An antibody Fv against a YbgC/FadM family acyl-CoA thioesterase

The starting design was an antibody Fv set against strands and loops of a YbgC/FadM family acyl-CoA thioesterase from Alphaproteobacteria, chiefly through its heavy chain. All structures were modelled, and every change in binding was judged from a predicted interface, with nothing measured.

Target sequence: MNNLSKSQAGNQTQNHIHALRVYWEDTDAAGIVYYANYLKYTERARSEILYAAGIDQTEMRETGGVVLAVRACNTEYHLPARLGDQLEVHTAVIAVKGASFELRQTVMRGIDALVVMDVRLACIDPISGKPARLPAQIKAVLSGTKV

Starting design: VH: QVQLQESGPGLVKPSETLSLTCTVSGGSISRRLVSWGWIRQPPGKGLEWIGSILNKDILFYNPSLKSRVTISVDTSKNQFSLKMNSMTAADTAVYYCARIERPPDDDYYSRSQAAVDYWGQGTLVTVSS VL: QSALTQPPSVSGAPGQRVAISCTGSSANIGGGFAVHWYQQLPRTAPKLLIYGNGNRASGVPDRFSGSQSGTSASLVITGLQPEDEADYFCQSSDYRRGLVVFGTGTKVTVL

Here is the predicted structure of the unmutated complex.
């Protein structure tokens, strides 16, 4: 059971953690994880947060009429991951707004931060393409002390 | 040059909470990709990592201590703190605050890994009635 | 028990060579985690001695060297001197035991 912690001044709790192993398919000719594949790792981590909270993204779209879309991604690559590495994606909430939120996702190998990614997501009506209010259950997960 | 100084009580009664603070000077606690942590050493024994915080917001705890430990940061005072609940005689130790950082290495392809590069002087905490 | 095992003590005469082993497993050293070494002089805090694949920390003499292979690591002190009498700890990360794991420690005695 994973808890999504929130980052707040002077009081820190443990972030959501998604564990994975680097497979051959993730690596490039230089023997390291191809930089674009970190986006897949962080997406899996975000999906696991929703899954652990009982949120079905298909139902959210089909019944709730909204989807989450990545609007911006700022990535800094500090160290490479390699075949066979066991990694953890740590996810912290930076900000939550009415129709959007921002996450910091850090790909860790042990105590070393390999990749730091700031991701802004928006809640969107997929038919009109316009912003939509974040569902209450999403806001609860993002602000939650019990995910 | 970064310097770390522990402060807090040297005597704690059984079942009470230990509260220690580490004051950082000569550098910012907010610096990116740096972990700040706590390590303890019972008298005459080895070193045990308690936990650490990376980038002010990523917490790591020793699994054996996790249920009793809280680490926090006060950026306005350039300090980080340890709270450890339910102290027993087995928790009597020297407590060190520490900086954990990747050694200087600009080679992206190196397997450089973070080490404890600065230690506080340590403060003895005795758990006794 | 401890994820990283060291001999409790080693000794040597001045000028001699001593070696300190750090024995781990596939969950730590064998999993690609680096081994760091710390020197703790009597009644002082530890200090970083060797990091990564044998890099000496600032001010550490050439007579200290580190290496790792497979699931083990070694610290070697050549030209042993009286001031080398201290406790030495290896440290790595472990997939199961925690992100910072110290070895059991070795007391070096200079005869």
């Amino acid at each position: 059971m994973n808890n999504l912690s929130k980052s707040q001044a002077g009081n820190q709790t443990q972030n959501h953690i998604h564990a994975l192993r680097v497979y051959w398919e993730d690596t490039d000719a230089a023997g390291i994880v191809y930089y674009a594949n970190y986006l897949k790792y962080t997406e899996r981590a975000r999906s696991e947060i929703l899954y652990a909270a009982g949120i079905d993204q298909t139902e959210m779209r089909e019944t709730g009429g909204v989807v989450l879309a990545v609007r911006a991604c700022n990535t800094e690559y500090h160290l490479p991951a390699r075949l066979g590495d066991q990694l953890e994606v740590h996810t912290a909430v930076i900000a939550v707004k009415g129709a959007s939120f921002e996450l910091r996702q850090t790909v860790m190998r042990g105590i070393d931060a390999l990749v730091v990614m700031d991701v802004r997501l928006a809640c969107i009506d997929p038919i009109s393409g316009k912003p939509a209010r974040l569902p209450a259950q999403i806001k609860a997960v993002l602000s939650g002390t019990k995910v | 040059q970064v310097q770390l100084q522990e402060s807090g009580p040297g005597l704690v009664k059984p079942s009470e909470t230990l509260s220690l603070t580490c004051t950082v000077s000569g550098g910012s606690i907010s610096r990116r990709l740096v972990s700040w942590g706590w390590i303890r050493q019972p008298p005459g024994k080895g070193l045990e990592w308690i936990g650490s915080i990376l980038n002010k917001d990523i917490l790591f705890y020793n699994p054996s201590l996790k249920s009793r430990v809280t680490i926090s940061v006060d950026t306005s005072k350039n300090q980080f703190s340890l709270k450890m609940n339910s102290m027993t005689a087995a928790d009597t130790a020297v407590y060190y605050c520490a900086r954990i950082e990747r050694p200087p290495d600009d080679d992206y392809y190196s397997r450089s890994q973070a080490a404890v590069d600065y230690w506080g002087q340590g403060t003895l905490v005795t758990v006794s009635s | 028990q401890s994820a990283l095992t060291q001999p409790p003590s080693v000794s040597g005469a001045p000028g001699q060579r001593v070696a300190i082993s750090c024995t781990g497993s596939s969950a730590n050293i064998g999993g690609g985690f680096a081994v760091h070494w710390y020197q703790q002089l009597p009644r002082t805090a530890p200090k970083l001695l060797i990091y990564g694949n044998g890099n000496r920390a600032s001010g550490v003499p050439d007579r200290f060297s580190g290496s790792q292979s497979g699931t083990s690591a070694s610290l070697v002190i050549t030209g042993l001197q009286p001031e080398d009498e201290a406790d030495y700890f290896c440290q790595s990360s472990d997939y199961r035991r925690g992100l910072v794991v110290f070895g059991t420690g070795t007391k070096v005695t200079v005869l």

Numbering runs sequentially along each chain. Antibody residues are labelled heavy or light, and unlabelled residues are the target's.

In CDR-H1, heavy Arg32 formed a salt bridge with Glu76. In CDR-H2, heavy Leu54, Ile58 and Phe60 covered a patch made of His90, Thr106 and Met108. CDR-H3 lay along the loop from His78 to Arg82 and reached Asp85 and Asp112, while the light chain met the turn from Arg109 to Ile111.

The first step, heavy K56H in CDR-H2, left predicted binding essentially unchanged. Neither lysine nor histidine held a steady contact, and heavy Leu59 lost its packing on Gln14 at no evident cost. The parent sequence, meaning the best design so far, stayed the same.

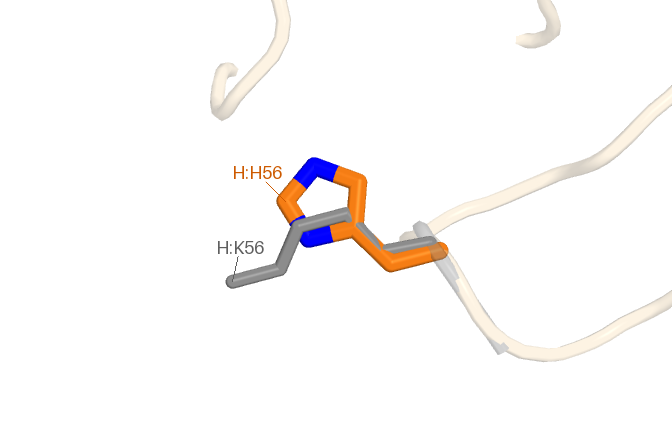
Heavy K56H, with no target residue near enough to draw; close-ups show the old side chain in gray, the new in orange and target residues in blue. The close-ups each come from a single predicted structure, whose polar contacts are dashed; the text goes by what most predictions agree on, which may be fewer bonds.

Heavy R111E in CDR-H3 ranked lower. The arginine had paired with Asp85 and packed on Arg82, despite the positive charges of Arg82 and Arg109 nearby. The variant could not be placed reliably, but a glutamate would presumably have repelled Asp85.

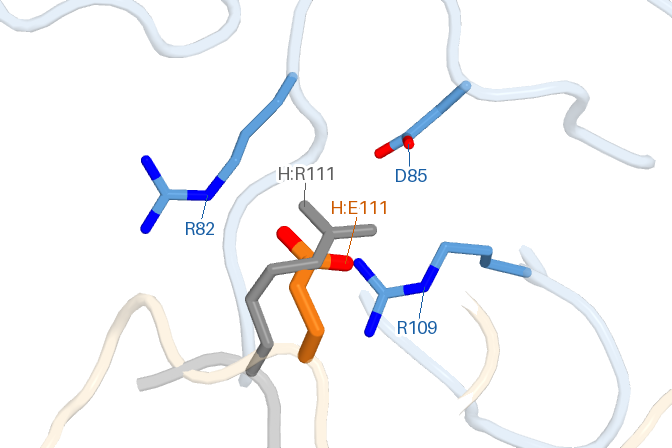
Heavy R111E laid onto the earlier pose, with Arg82, Asp85 and Arg109.

Heavy L59R, heavy Y108F and light V100Y together were computed to be unfavorable. Heavy Leu59 had rested on Gln14, heavy Tyr108 had covered His78, Leu79 and Pro80, and light Val100 had grazed Ile111. The new pose was uncertain, and no single replacement could be blamed.

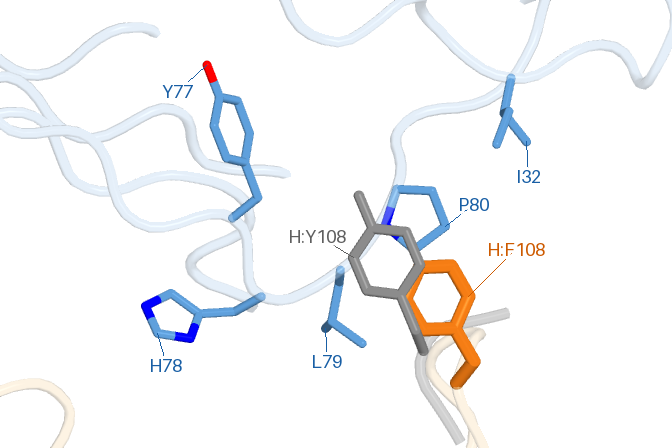
Heavy Y108F with Ile32, Tyr77, His78, Leu79 and Pro80.

Light G98Q in CDR-L3 ranked higher and entered the parent sequence. Neither residue made a steady contact at this stage, so the cause was unclear. Elsewhere, heavy Arg111 gained packing on Arg109, and heavy Leu59 left Gln14.

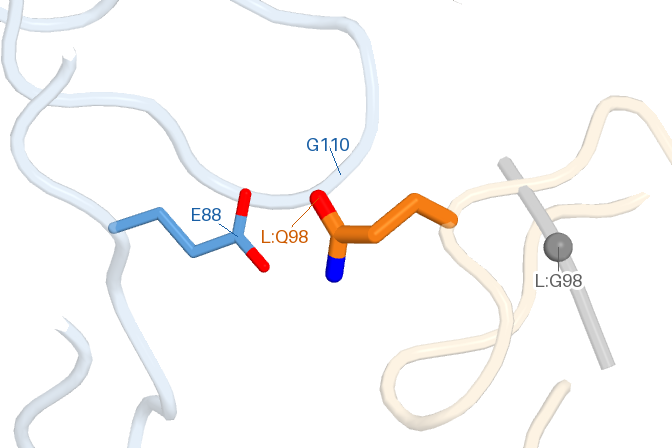
Light G98Q with Glu88 and Gly110.

With heavy K56D, predicted binding improved, and the aspartate was kept. It had no steady partner, but Lys6 lay in the vicinity. Since the largely neutral histidine had made no difference, gaining a negative charge may have mattered more than losing a positive one.

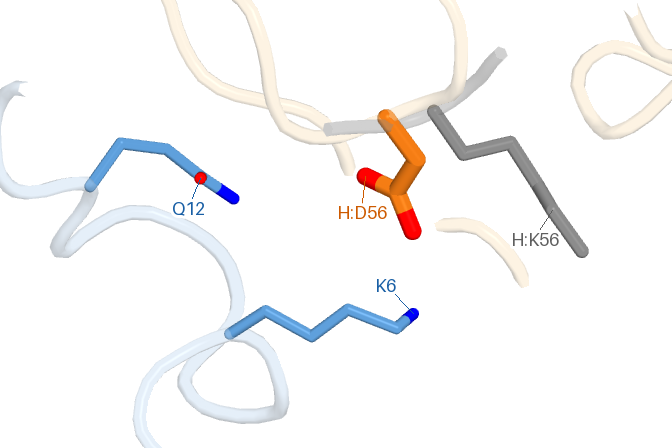
Heavy K56D with Lys6 and Gln12.

Heavy L54I ranked worse. Both isomers packed on Met108, although isoleucine branches closer to the backbone. Light Leu99 gained contact with Ile111, while light Phe33 left Gly110 and light Tyr95 lost a hydrogen bond to Arg109. The different shape may have disturbed how the whole Fv sat.

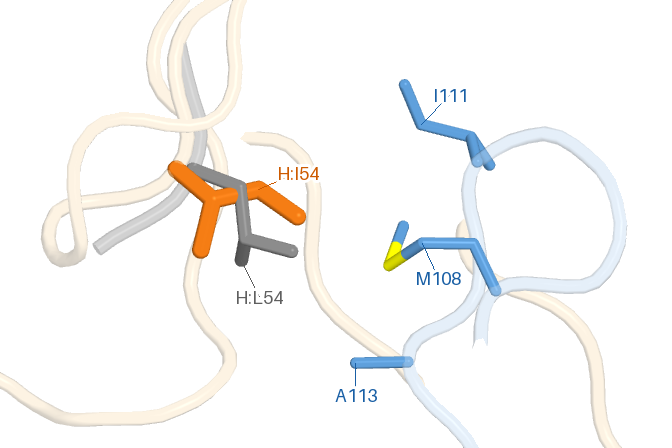
Heavy L54I with Met108, Ile111 and Ala113.

Light F33W in CDR-L1 reduced predicted binding. Phenylalanine had lain against Arg109 and Gly110, whereas tryptophan met Ile111 in a shifted pose. The heavy chain gained packing on Glu76, Ala92 and Val116 but lost contacts with Leu79, His90 and Ile111. The larger ring probably did not fit the original site.

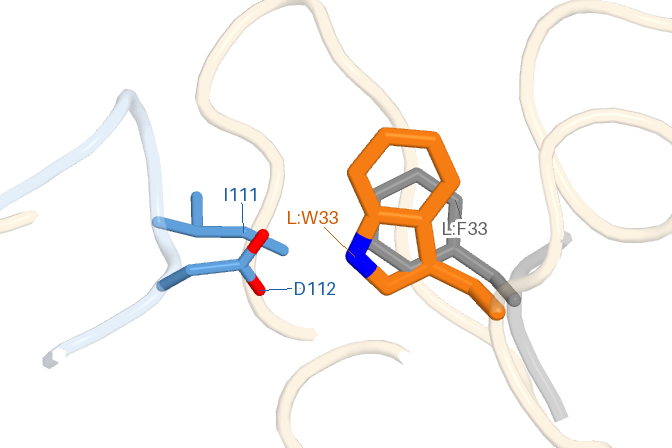
Light F33W with Ile111 and Asp112, the old binder laid onto the new pose.

Heavy D56S ranked below the parent sequence. Serine also lacked a steady partner, and the pose moved. Heavy Arg32 reached Asn74, Val116 and Asp118, but heavy Phe60 left His90, heavy Ile100 left Ile111, and heavy Tyr109 lost its backbone hydrogen bond to Arg82. The result was consistent with a preference for negative charge at heavy position 56.

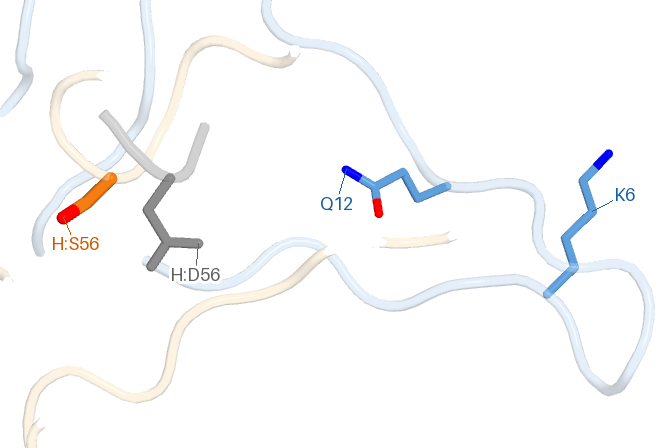
Heavy D56S with Lys6 and Gln12.

The step combining heavy R32E, light Y95E and light L99I ranked far lower. Heavy position 32 lost its salt bridge to Glu76. Light Tyr95 had packed on Gln86 and Arg109 and hydrogen-bonded to the latter, but glutamate only brushed Asp85 and Gln86. Light position 99 lost Gly110, and the pose shifted. Placing acids where the target was itself acidic plausibly hurt, though the effects could not be separated.

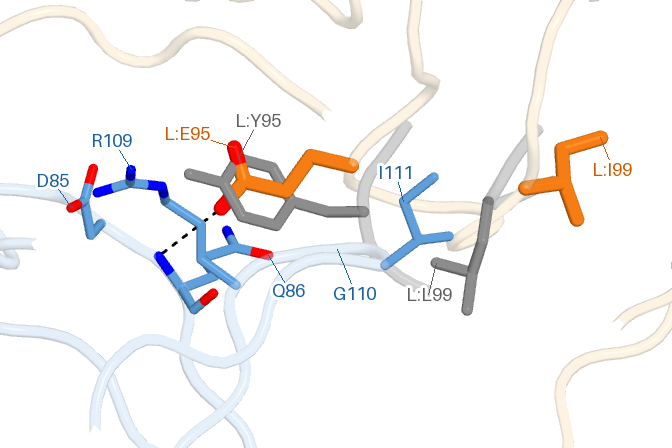
Light Y95E and L99I with Asp85, Gln86, Arg109, Gly110 and Ile111.

Heavy A114S in CDR-H3 was computed to be favorable and was carried forward. Serine preserved the backbone hydrogen bond to Asp112 and added a bond from its side chain, while light Leu99 gained packing on Ile111. A hydroxyl can engage a carboxylate with little added bulk, which likely explained the gain.

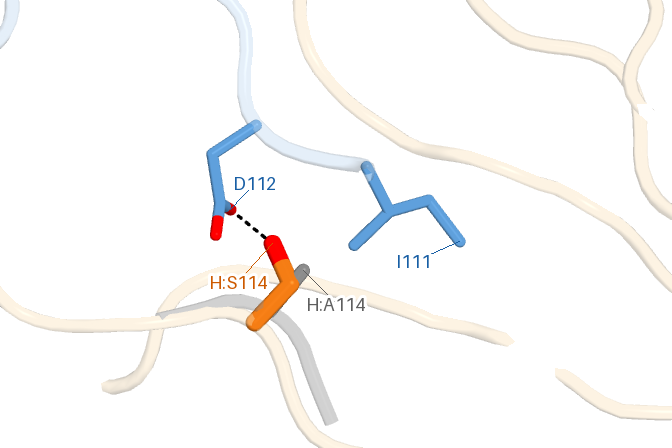
Heavy A114S with Ile111 and Asp112.

Predicted binding fell sharply with heavy I58S. Isoleucine had packed on His90 and Thr106, and the variant had no dependable pose. A small polar side chain probably left this strand surface poorly covered.

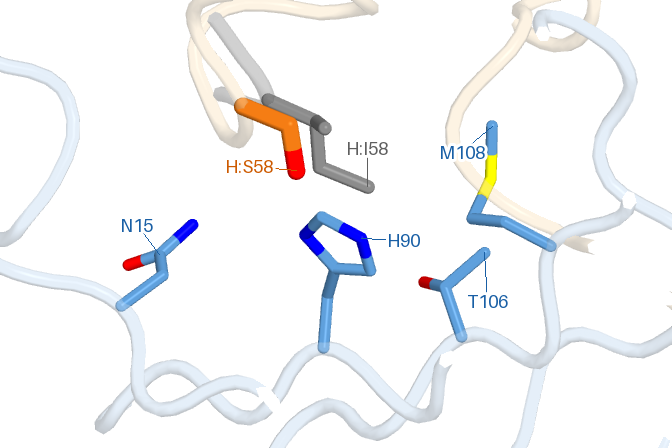
Heavy I58S laid onto the earlier pose, with Asn15, His90, Thr106 and Met108.

Heavy S112P ranked about level with the parent sequence and was not adopted. Proline packed on Leu79, where serine had made no steady contact, and heavy Arg111 gained contacts with Leu79 and the Pro80 backbone. Added contacts thus did not guarantee a better rank.

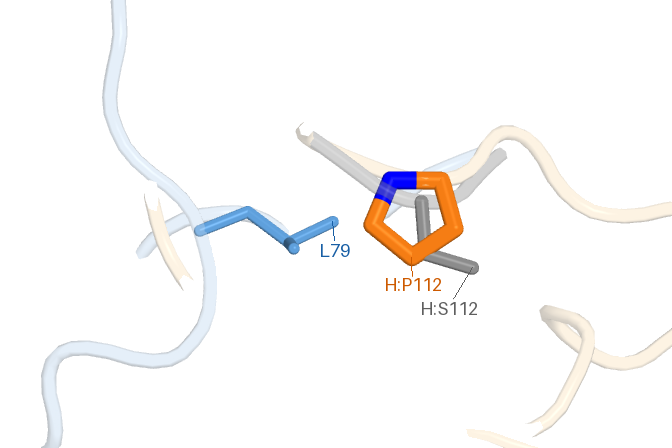
Heavy S112P with Leu79.

Heavy N55F, R102P and Y109G together ranked better and gave a new parent sequence. Heavy Phe55 packed on Arg104 and Val116, where asparagine had found no steady partner. Heavy Pro102 kept the arginine's contact with Leu79. Heavy Gly109 only skimmed Arg82, and heavy Tyr108 took over the backbone hydrogen bond there while leaving His78. In the shifted pose, heavy Phe60 moved from His90 to Ile111, which heavy Ile100 vacated, and heavy Arg32 neared the like-charged Arg104. The new aromatic packing may have helped, but the credit belonged to the set.

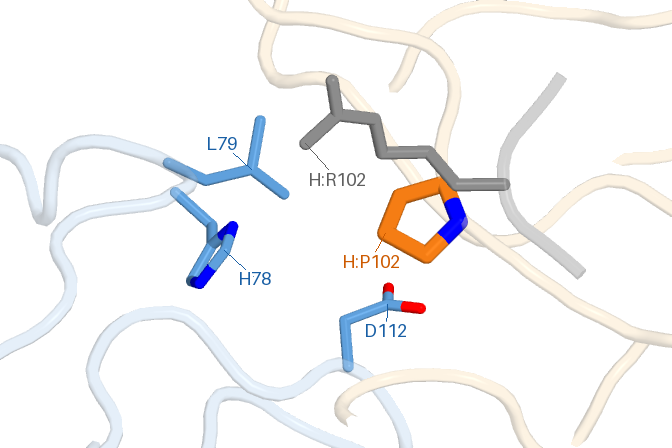
Heavy R102P with His78, Leu79 and Asp112.

Heavy D56Q proved unfavorable in the prediction. Aspartate had by now come into faint contact with Lys6. Glutamine made a backbone hydrogen bond to Ser7, heavy Asp57 paired with Arg104, and heavy Arg32 moved away from that arginine. These apparent gains did not explain the drop, which again suggested that the negative charge mattered.

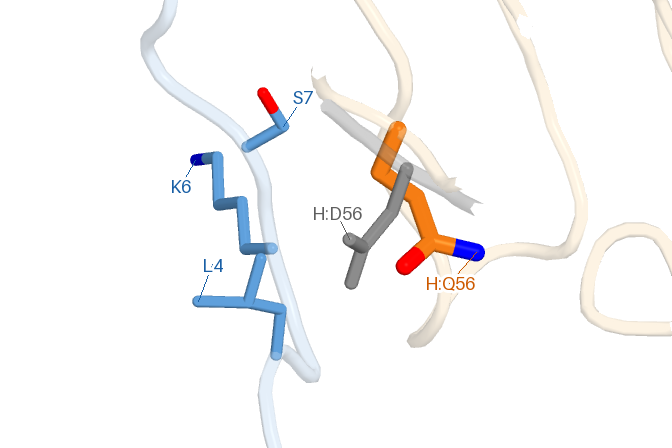
Heavy D56Q with Leu4, Lys6 and Ser7.

Heavy R32S, heavy D57N and light R96E jointly ranked worse. Heavy position 32 gave up salt bridges to Glu76 and Asp118, heavy Asn57 still engaged Asn15, and light position 96 had no steady contact either way. The pose shifted, bringing light Leu99 onto Gly110 and Ile111. The lost salt bridges were a plausible cause, although heavy Arg32 was never replaced alone.

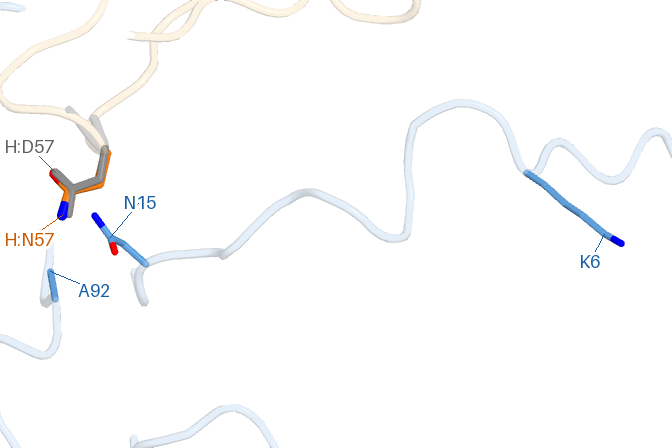
Heavy D57N with Lys6, Asn15 and Ala92.

The best design overall carried heavy N55F, K56D, R102P, Y109G and A114S with light G98Q. It ranked far higher than the start, and its interface was confidently predicted. Light Gln98 now hydrogen-bonded to Glu88 and packed on Gly110.

Final design: VH: QVQLQESGPGLVKPSETLSLTCTVSGGSISRRLVSWGWIRQPPGKGLEWIGSILFDDILFYNPSLKSRVTISVDTSKNQFSLKMNSMTAADTAVYYCARIEPPPDDDYGSRSQSAVDYWGQGTLVTVSS VL: QSALTQPPSVSGAPGQRVAISCTGSSANIGGGFAVHWYQQLPRTAPKLLIYGNGNRASGVPDRFSGSQSGTSASLVITGLQPEDEADYFCQSSDYRRQLVVFGTGTKVTVL

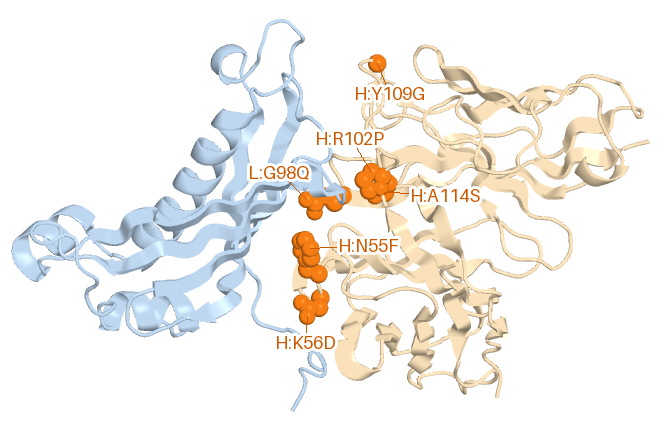
The final complex, with the target pale blue, the binder pale orange and side chains that differ from the start as orange spheres.

Against this target, the predictions favored hydrophobic cover on the strands, with leucine at heavy 54 on Met108 and isoleucine at heavy 58 on His90, accompanied in the best design by phenylalanines at heavy 55 and 60. The target's acidic residues were best met by hydrogen-bond donors: arginine at heavy 111 for Asp85, serine at heavy 114 for Asp112, glutamine at light 98 for Glu88 and, less certainly, arginine at heavy 32 for Glu76 and Asp118. Heavy 56 did best as aspartate, and light 33 as phenylalanine against Arg109. The predictions argued against putting acids opposite the target's acids, neutralizing heavy 56, making heavy 58 small and polar, swapping heavy 54 to isoleucine or enlarging the ring at light 33.